The binder covered a largely helical surface of a bacterial DUF3253 domain-containing protein, where a phenylalanine and a few aliphatic side chains lay among many charged ones.

Target sequence: MNSDETIERTIFELLAQRDAAASICPSEVARALAKSDAAWRALMPDVRRVASELAAKGALRVTRGADEVDSTSPGGPVRLRRPK

Starting nanobody sequence: QLQLVESGGGLVQPGGSLRLSCEASGFTFSRFYFGWYRQAPGKQRELVAFIFTNGDASYADSVKGRFTISRDNAKNTVYLQMNSLRPEDTAIYYCAALGRISGALLLYWGKGTPVTVSS

Predicted structure:
């Protein structure tokens, strides 16, 4: 079972491994935590929720194209980015 | 009151060292994990290092091997030891505390401590 801190740690580790302008998608986080397609897809709601909570507190940003959005909102893929 | 106070910043020559401290008050310190972020003028705030509740640390690739984050739970303090400093390390360094109380995420930022690396 993956705790919220484990998801948070994985987000920060992946972002820390990238250039300052780079981004990650939520599925990269889930795939780092789970090996099978079924398992990482099952984590996706938790990853999106945790990213939304971090963004609401200012610890990261979530974008869809040029817009900052909620990672739990409908409307297609999002990117997780470092805060401004 | 919940507070984070950074200290230890200053002016240093390239190749030099600084040790930043982040004193936390009003926290249940052991329940929080801590990070250092930095921001140069006109740039995005970037992740530098995190230290988690179990003591494990993570680092940005740009600082691996040069910076070490640590925590002293008895002193409610997080440290960032910065060695082999480079001009590109020049920034305001911010301490952040993250934790969950009753499932709610809490995040606190310090006011920042400036670091200047130049000849």

One stretch of target helix supplied D4, E5, E8, R9, F12 and E13, and another R49, E53, L54 and K57. The nanobody met them with all three CDRs and some framework; its numbering here is sequential, not an antibody scheme. All structures and shifts in binding were computed, and none was measured. Each candidate was made from the best design so far, the parent.

## Candidate 1: position 106

The thing to know about L to Y at position 106 is that it strengthened predicted binding, so it was carried forward. Neither side chain at this CDR3 position touched the target consistently, and the contacts left the gain unexplained.

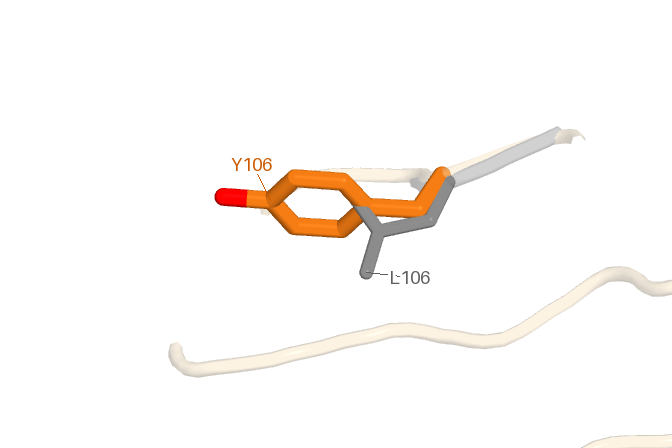
L to Y at position 106, with the old side chain gray and the new one orange; target residues, blue in close-ups, are too distant to appear here. Throughout, dashed lines are the polar contacts of just the one model drawn; the discussion ignores those that don't recur across predictions.

## Candidate 2: position 107

For L to D at position 107, the prediction was a large decrease in binding. This CDR3 leucine had rested against the target's K57 and A59, whereas the aspartate candidate could not be placed reliably. Despite the nearby lysine, the spot probably suited a nonpolar side chain better.

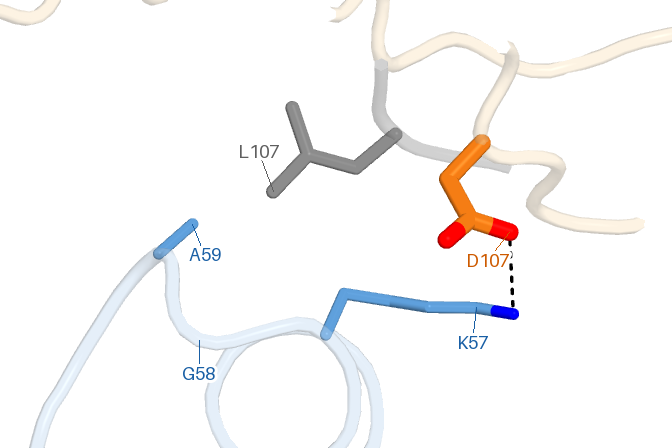
L to D at position 107, beside target K57, G58 and A59.

## Candidate 3: position 100

With R to W at position 100, the story was much worse modelled binding. The CDR3 arginine had formed salt bridges with the target's D4, E8 and E53. Tryptophan gave no dependable complex, plausibly because a bulky neutral ring could not satisfy that acidic cluster.

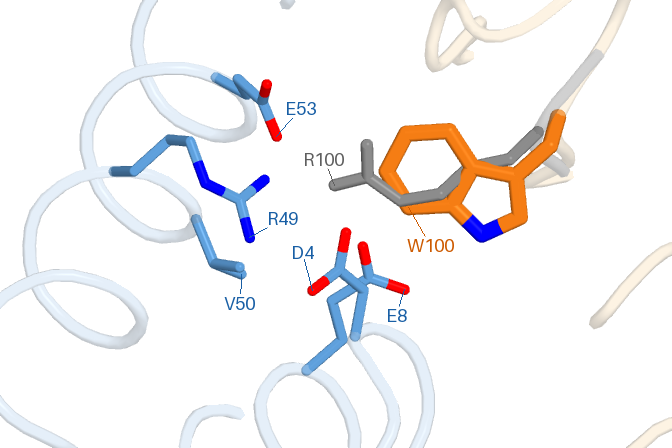
R to W at position 100, laid onto the parent's pose, with target D4, E8, R49 and E53.

## Candidate 4: position 105

The point about L to I at position 105 is that it sharply weakened the predicted interaction. Isoleucine still met the target's E53, L54 and K57 from CDR3, but the backbone hydrogen bond to K57 disappeared, as did one between binder T53 and target E5. Branching close to the backbone may have disturbed the loop's seating.

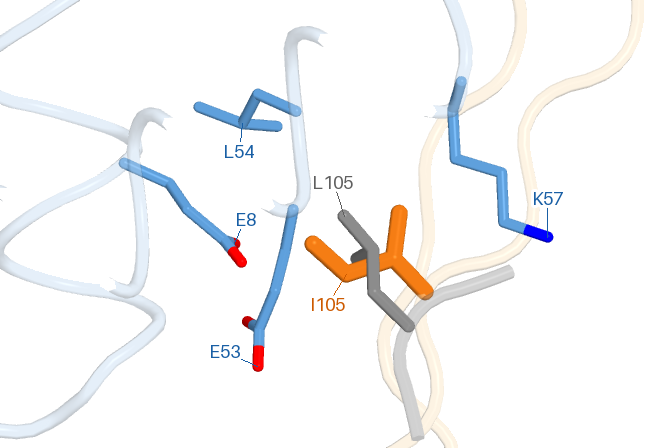
L to I at position 105, near target E53, L54 and K57.

## Candidate 5: position 33

For Y to W at position 33, computed binding fell steeply. The CDR1 tyrosine had lain against the target's E5, E8 and F12, hydrogen bonding to E8. Tryptophan reached target R9 but gave up F12 and that bond. Contacts elsewhere rearranged too, with binder T53 loosening from target E5, suggesting that the larger ring fitted poorly.

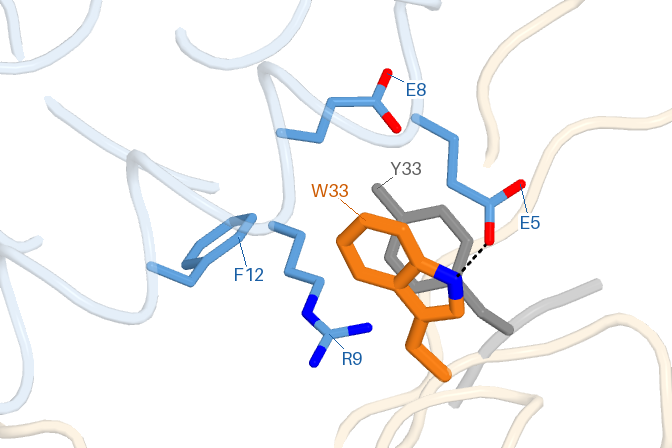
Y to W at position 33, with target E5, E8, R9 and F12.

## Candidate 6: position 105

Here is how L to N at position 105 went: it was predicted to bind far worse. Leucine had nestled against the target's E53 and L54, while asparagine yielded no trustworthy arrangement. The two are similar in size, so lost hydrophobic surface was a likely cause.

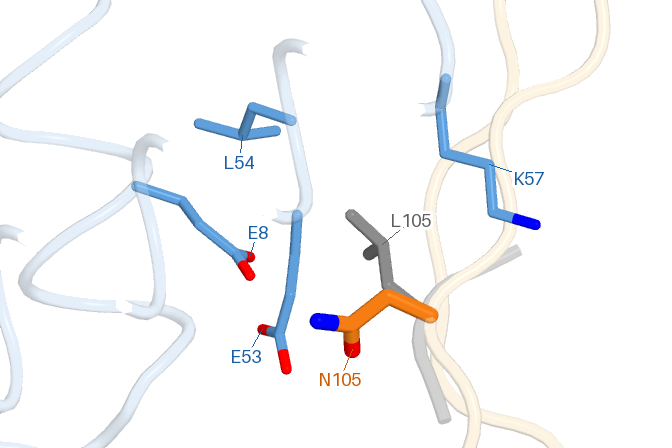
L to N at position 105, superimposed on the parent's pose, with target E53, L54 and K57.

## Candidate 7: position 33

What mattered about Y to L at position 33 was that it greatly weakened modelled binding. Leucine maintained none of tyrosine's contacts with the target's E5, E8 and F12, and binder T53 lost its backbone bond to E5. The side chain was probably too short, and it lacked a hydroxyl.

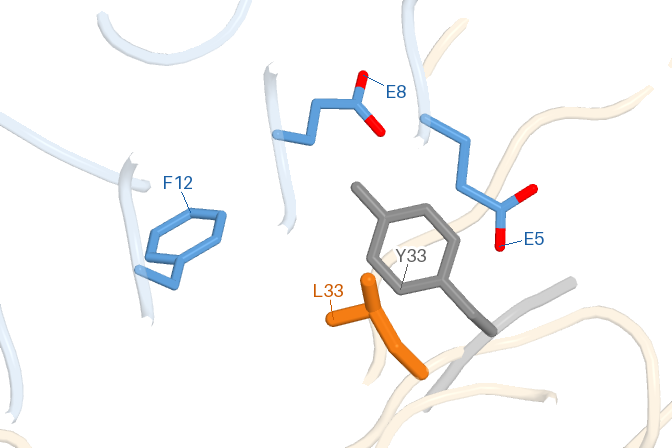
Y to L at position 33, facing target E5, E8 and F12.

## Candidate 8: position 33

For Y to R at position 33, the computed effect was a large loss of binding. No reliable pose emerged. A positive charge might seem suited to the target's E5 and E8, but it apparently could not replace the fit of tyrosine's ring and hydroxyl.

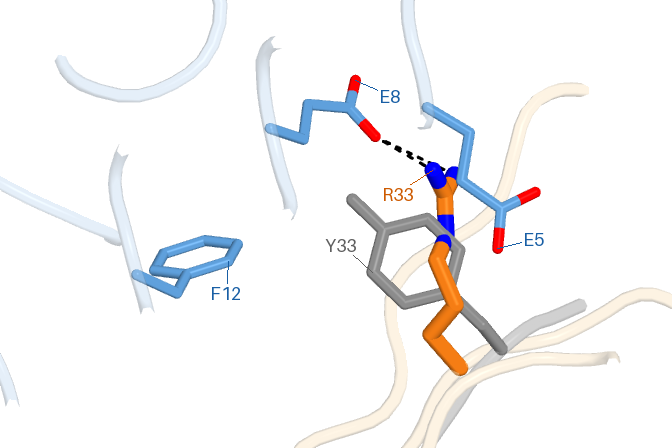
Y to R at position 33, near target E5, E8 and F12.

## Candidate 9: position 53

As for T to A at position 53, it bound far worse in the prediction. This CDR2 threonine had held the target's E5 through packing and through both side-chain and backbone hydrogen bonds. Alanine lost them all, hinting that the side chain had helped position the backbone. A new contact between binder L98 and target L54 did not compensate.

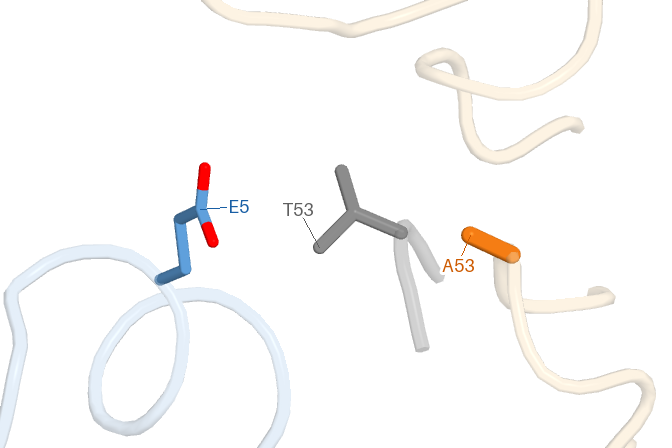
T to A at position 53, beside target E5.

## Candidate 10: position 100

The thing about Y in place of R at position 100 is that it severely weakened the predicted interaction. Arginine's salt bridges to the target's D4, E8 and E53 gave way to an uncertain placement. As with tryptophan, the missing positive charge was the likely problem.

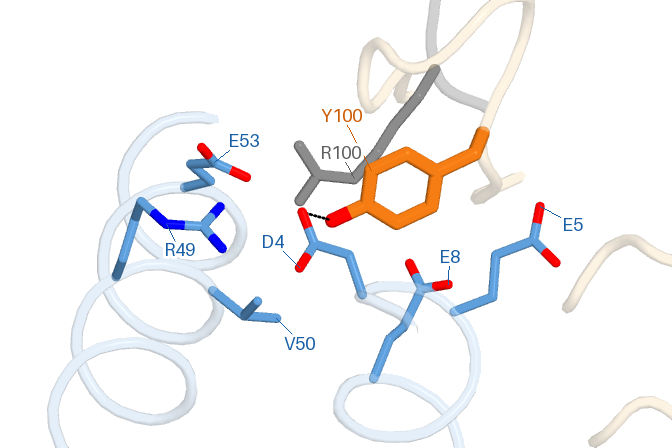
R to Y at position 100, among target D4, E8, R49 and E53.

## Candidate 11: position 50

For F to L at position 50, the prediction was a large increase in binding, and this candidate became the parent. Both side chains touched the target's F12 from CDR2. Elsewhere, binder Q44 picked up target K84, and binder L107 let go of target A59. The smaller leucine may have accommodated F12 more comfortably, though the contacts hardly explained so large a gain.

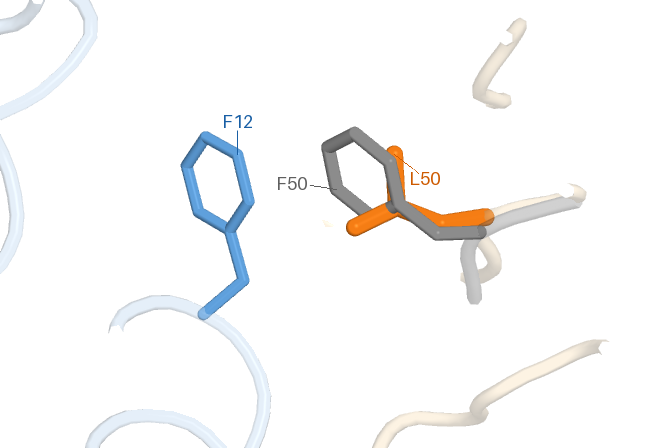
F to L at position 50, against target F12.

## Candidate 12: position 33

With Y to E at position 33, the story was far poorer computed binding. Tyrosine's contacts gave way to a complex that could not be modelled with confidence. Glutamate removed the ring and would presumably have been repelled by the target's E5 and E8.

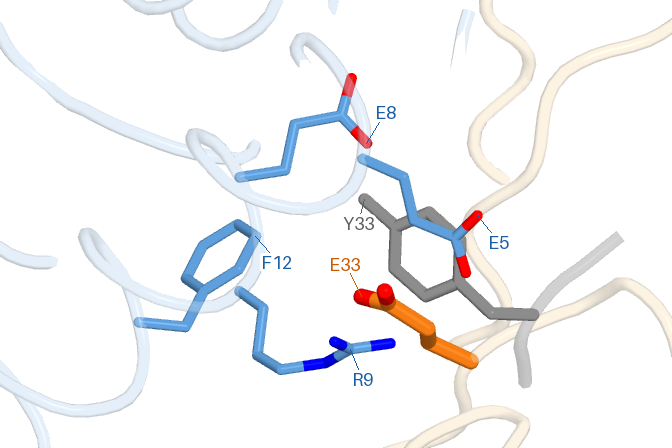
Y to E at position 33, with target E5, E8, R9 and F12.

## Candidate 13: position 58

The point about S to R at position 58 is that it weakened predicted binding greatly. The CDR2 serine had touched the target's E13. Arginine added a salt bridge there but also brought its charge close to target R9, while binder L47, F52 and D56 each lost a packing contact. Repulsion and crowding probably outweighed the new bridge.

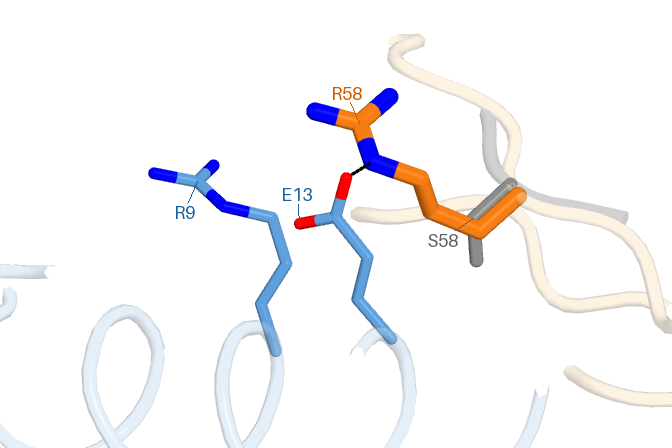
S to R at position 58, near target R9 and E13.

## Candidate 14: position 33

For Y to F at position 33, modelled binding dropped sharply. The ring still met the target's E5, E8 and F12, and now R9, but the hydrogen bond to E8 was gone. The pose shifted, and binder L47 and F52 lost contacts. Since only the hydroxyl had been removed, it probably helped hold the interface in register.

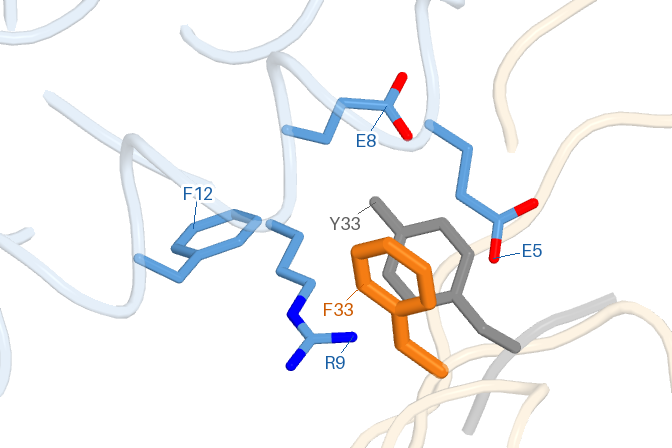
Y to F at position 33, alongside target E5, E8, R9 and F12.

## Candidate 15: position 58

Here is how S to I at position 58 went: it was predicted to bind better, and the change was kept. Isoleucine retained serine's contact with the target's E13 and also reached F12. It likely extended the hydrophobic cover over that ring without putting a charge beside target R9.

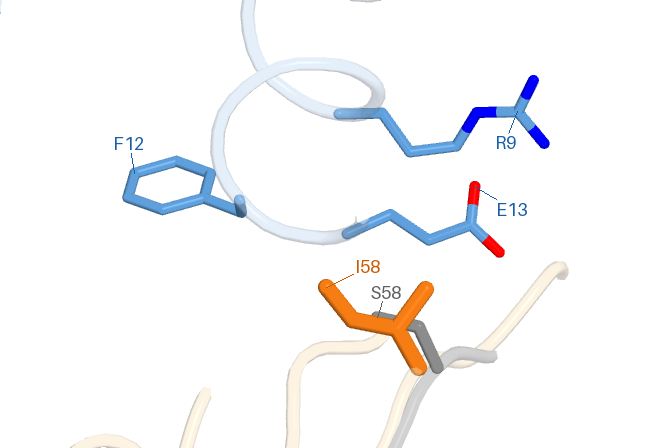
S to I at position 58, with target R9, F12 and E13.

## Candidate 16: position 33

The thing to know about Y to L at position 33, repeated on the newer parent, is that it again weakened computed binding severely. Leucine made no lasting contact where tyrosine had met the target's E5, E8 and F12. Binder L98 and L107 gained contacts, but Q44, F52 and T53 lost some. The intervening changes had evidently not made tyrosine dispensable.

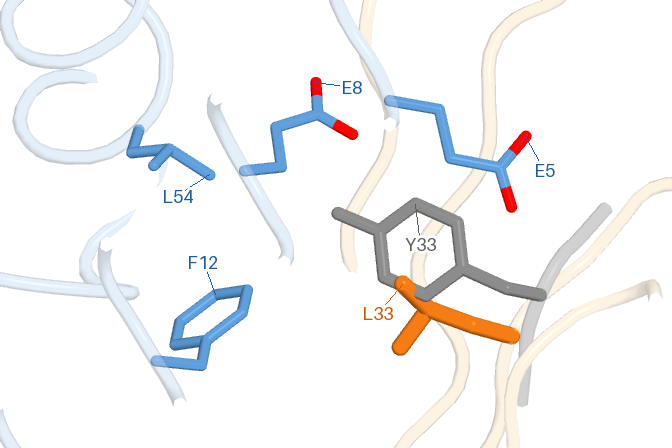
Y to L at position 33, with target E5, E8, F12 and L54.

## Candidate 17: position 52

For F to K at position 52, the prediction was a steep decline in binding. The CDR2 phenylalanine had spread across the target's M1, E5 and R9, and with lysine no convincing pose was found. Losing the flat ring and bringing a positive charge near R9 could both have contributed.

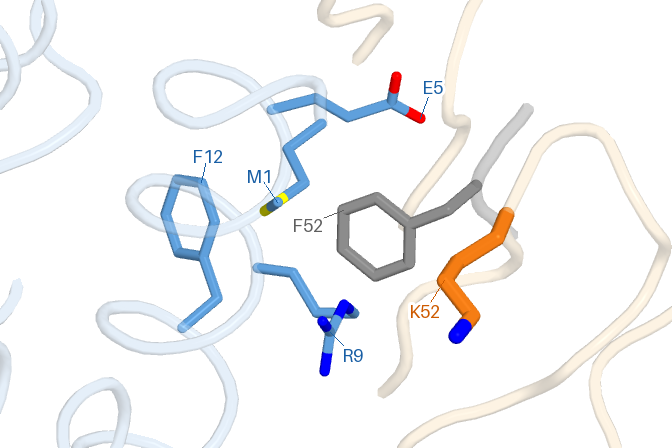
F to K at position 52, near target M1, E5, R9 and F12.

## Candidate 18: position 100

As for R to Q at position 100, it bound much worse in the model. Glutamine still lay against the target's D4 and hydrogen bonded to E8 and E53, but arginine's salt bridges were gone. With the same partners still engaged, this pointed to charge as the missing ingredient.

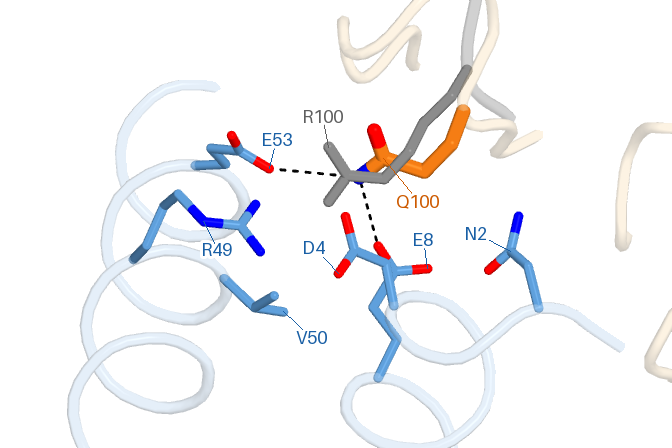
R to Q at position 100, among target D4, E8, R49 and E53.

## Candidate 19: position 105

The upshot of L to W at position 105 was that it left predicted binding about the same, so the parent stayed. Tryptophan kept leucine's contacts with the target's L54 and K57, including the backbone bond, and added A59 and a hydrogen bond to E8. It lost target E53, however, and binder L107 parted from K57, so gains and losses may have cancelled.

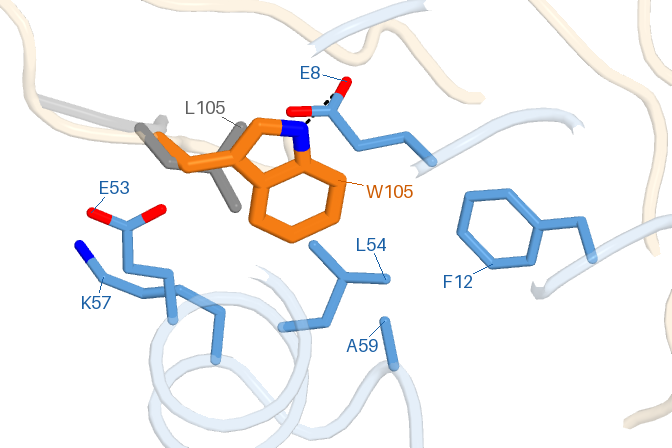
L to W at position 105, with target E8, E53, L54, K57 and A59.

## What the target wanted

The best design carried L to Y at position 106, F to L at position 50 and S to I at position 58. It was predicted to bind far better than the start, with a confidently modelled interface.

Final sequence: QLQLVESGGGLVQPGGSLRLSCEASGFTFSRFYFGWYRQAPGKQRELVALIFTNGDAIYADSVKGRFTISRDNAKNTVYLQMNSLRPEDTAIYYCAALGRISGALYLYWGKGTPVTVSS

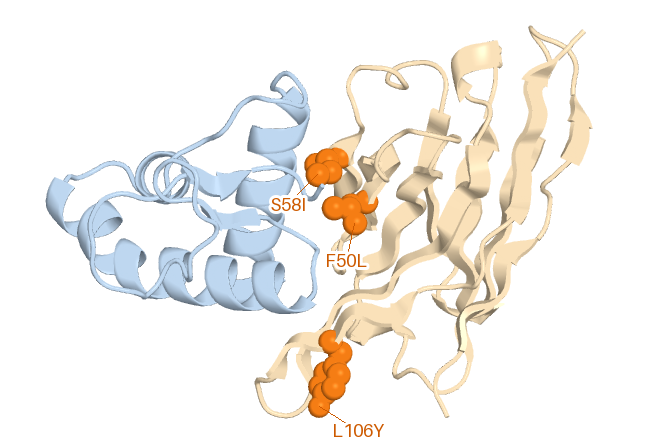
The whole final complex, with the target pale blue, the binder pale orange and the side chains that differ from the start as orange spheres.

The predictions favored a binder that met the target's acidic residues with precise polar partners. These were tyrosine at position 33, with both its ring and its hydroxyl bond to target E8; threonine at 53, holding target E5; and arginine at 100, bridging target D4, E8 and E53. Every replacement tried at these positions did far worse, even the conservative ones.

Around the target's F12, they favored medium-sized aliphatic side chains, leucine at binder position 50 and isoleucine at 58, with phenylalanine kept at 52 across target M1, E5 and R9. Near target L54 and K57, leucine suited binder positions 105 and 107, and tryptophan was tolerated at 105. Tyrosine was preferred at 106, for no reason visible in its contacts.

The predictions argued against isoleucine or asparagine at binder position 105, aspartate at 107, and positive charge at 52 or 58, near the target's R9. An opposite charge nearby was not enough reason to add a charged side chain, and even a newly formed salt bridge came with a large predicted loss in binding.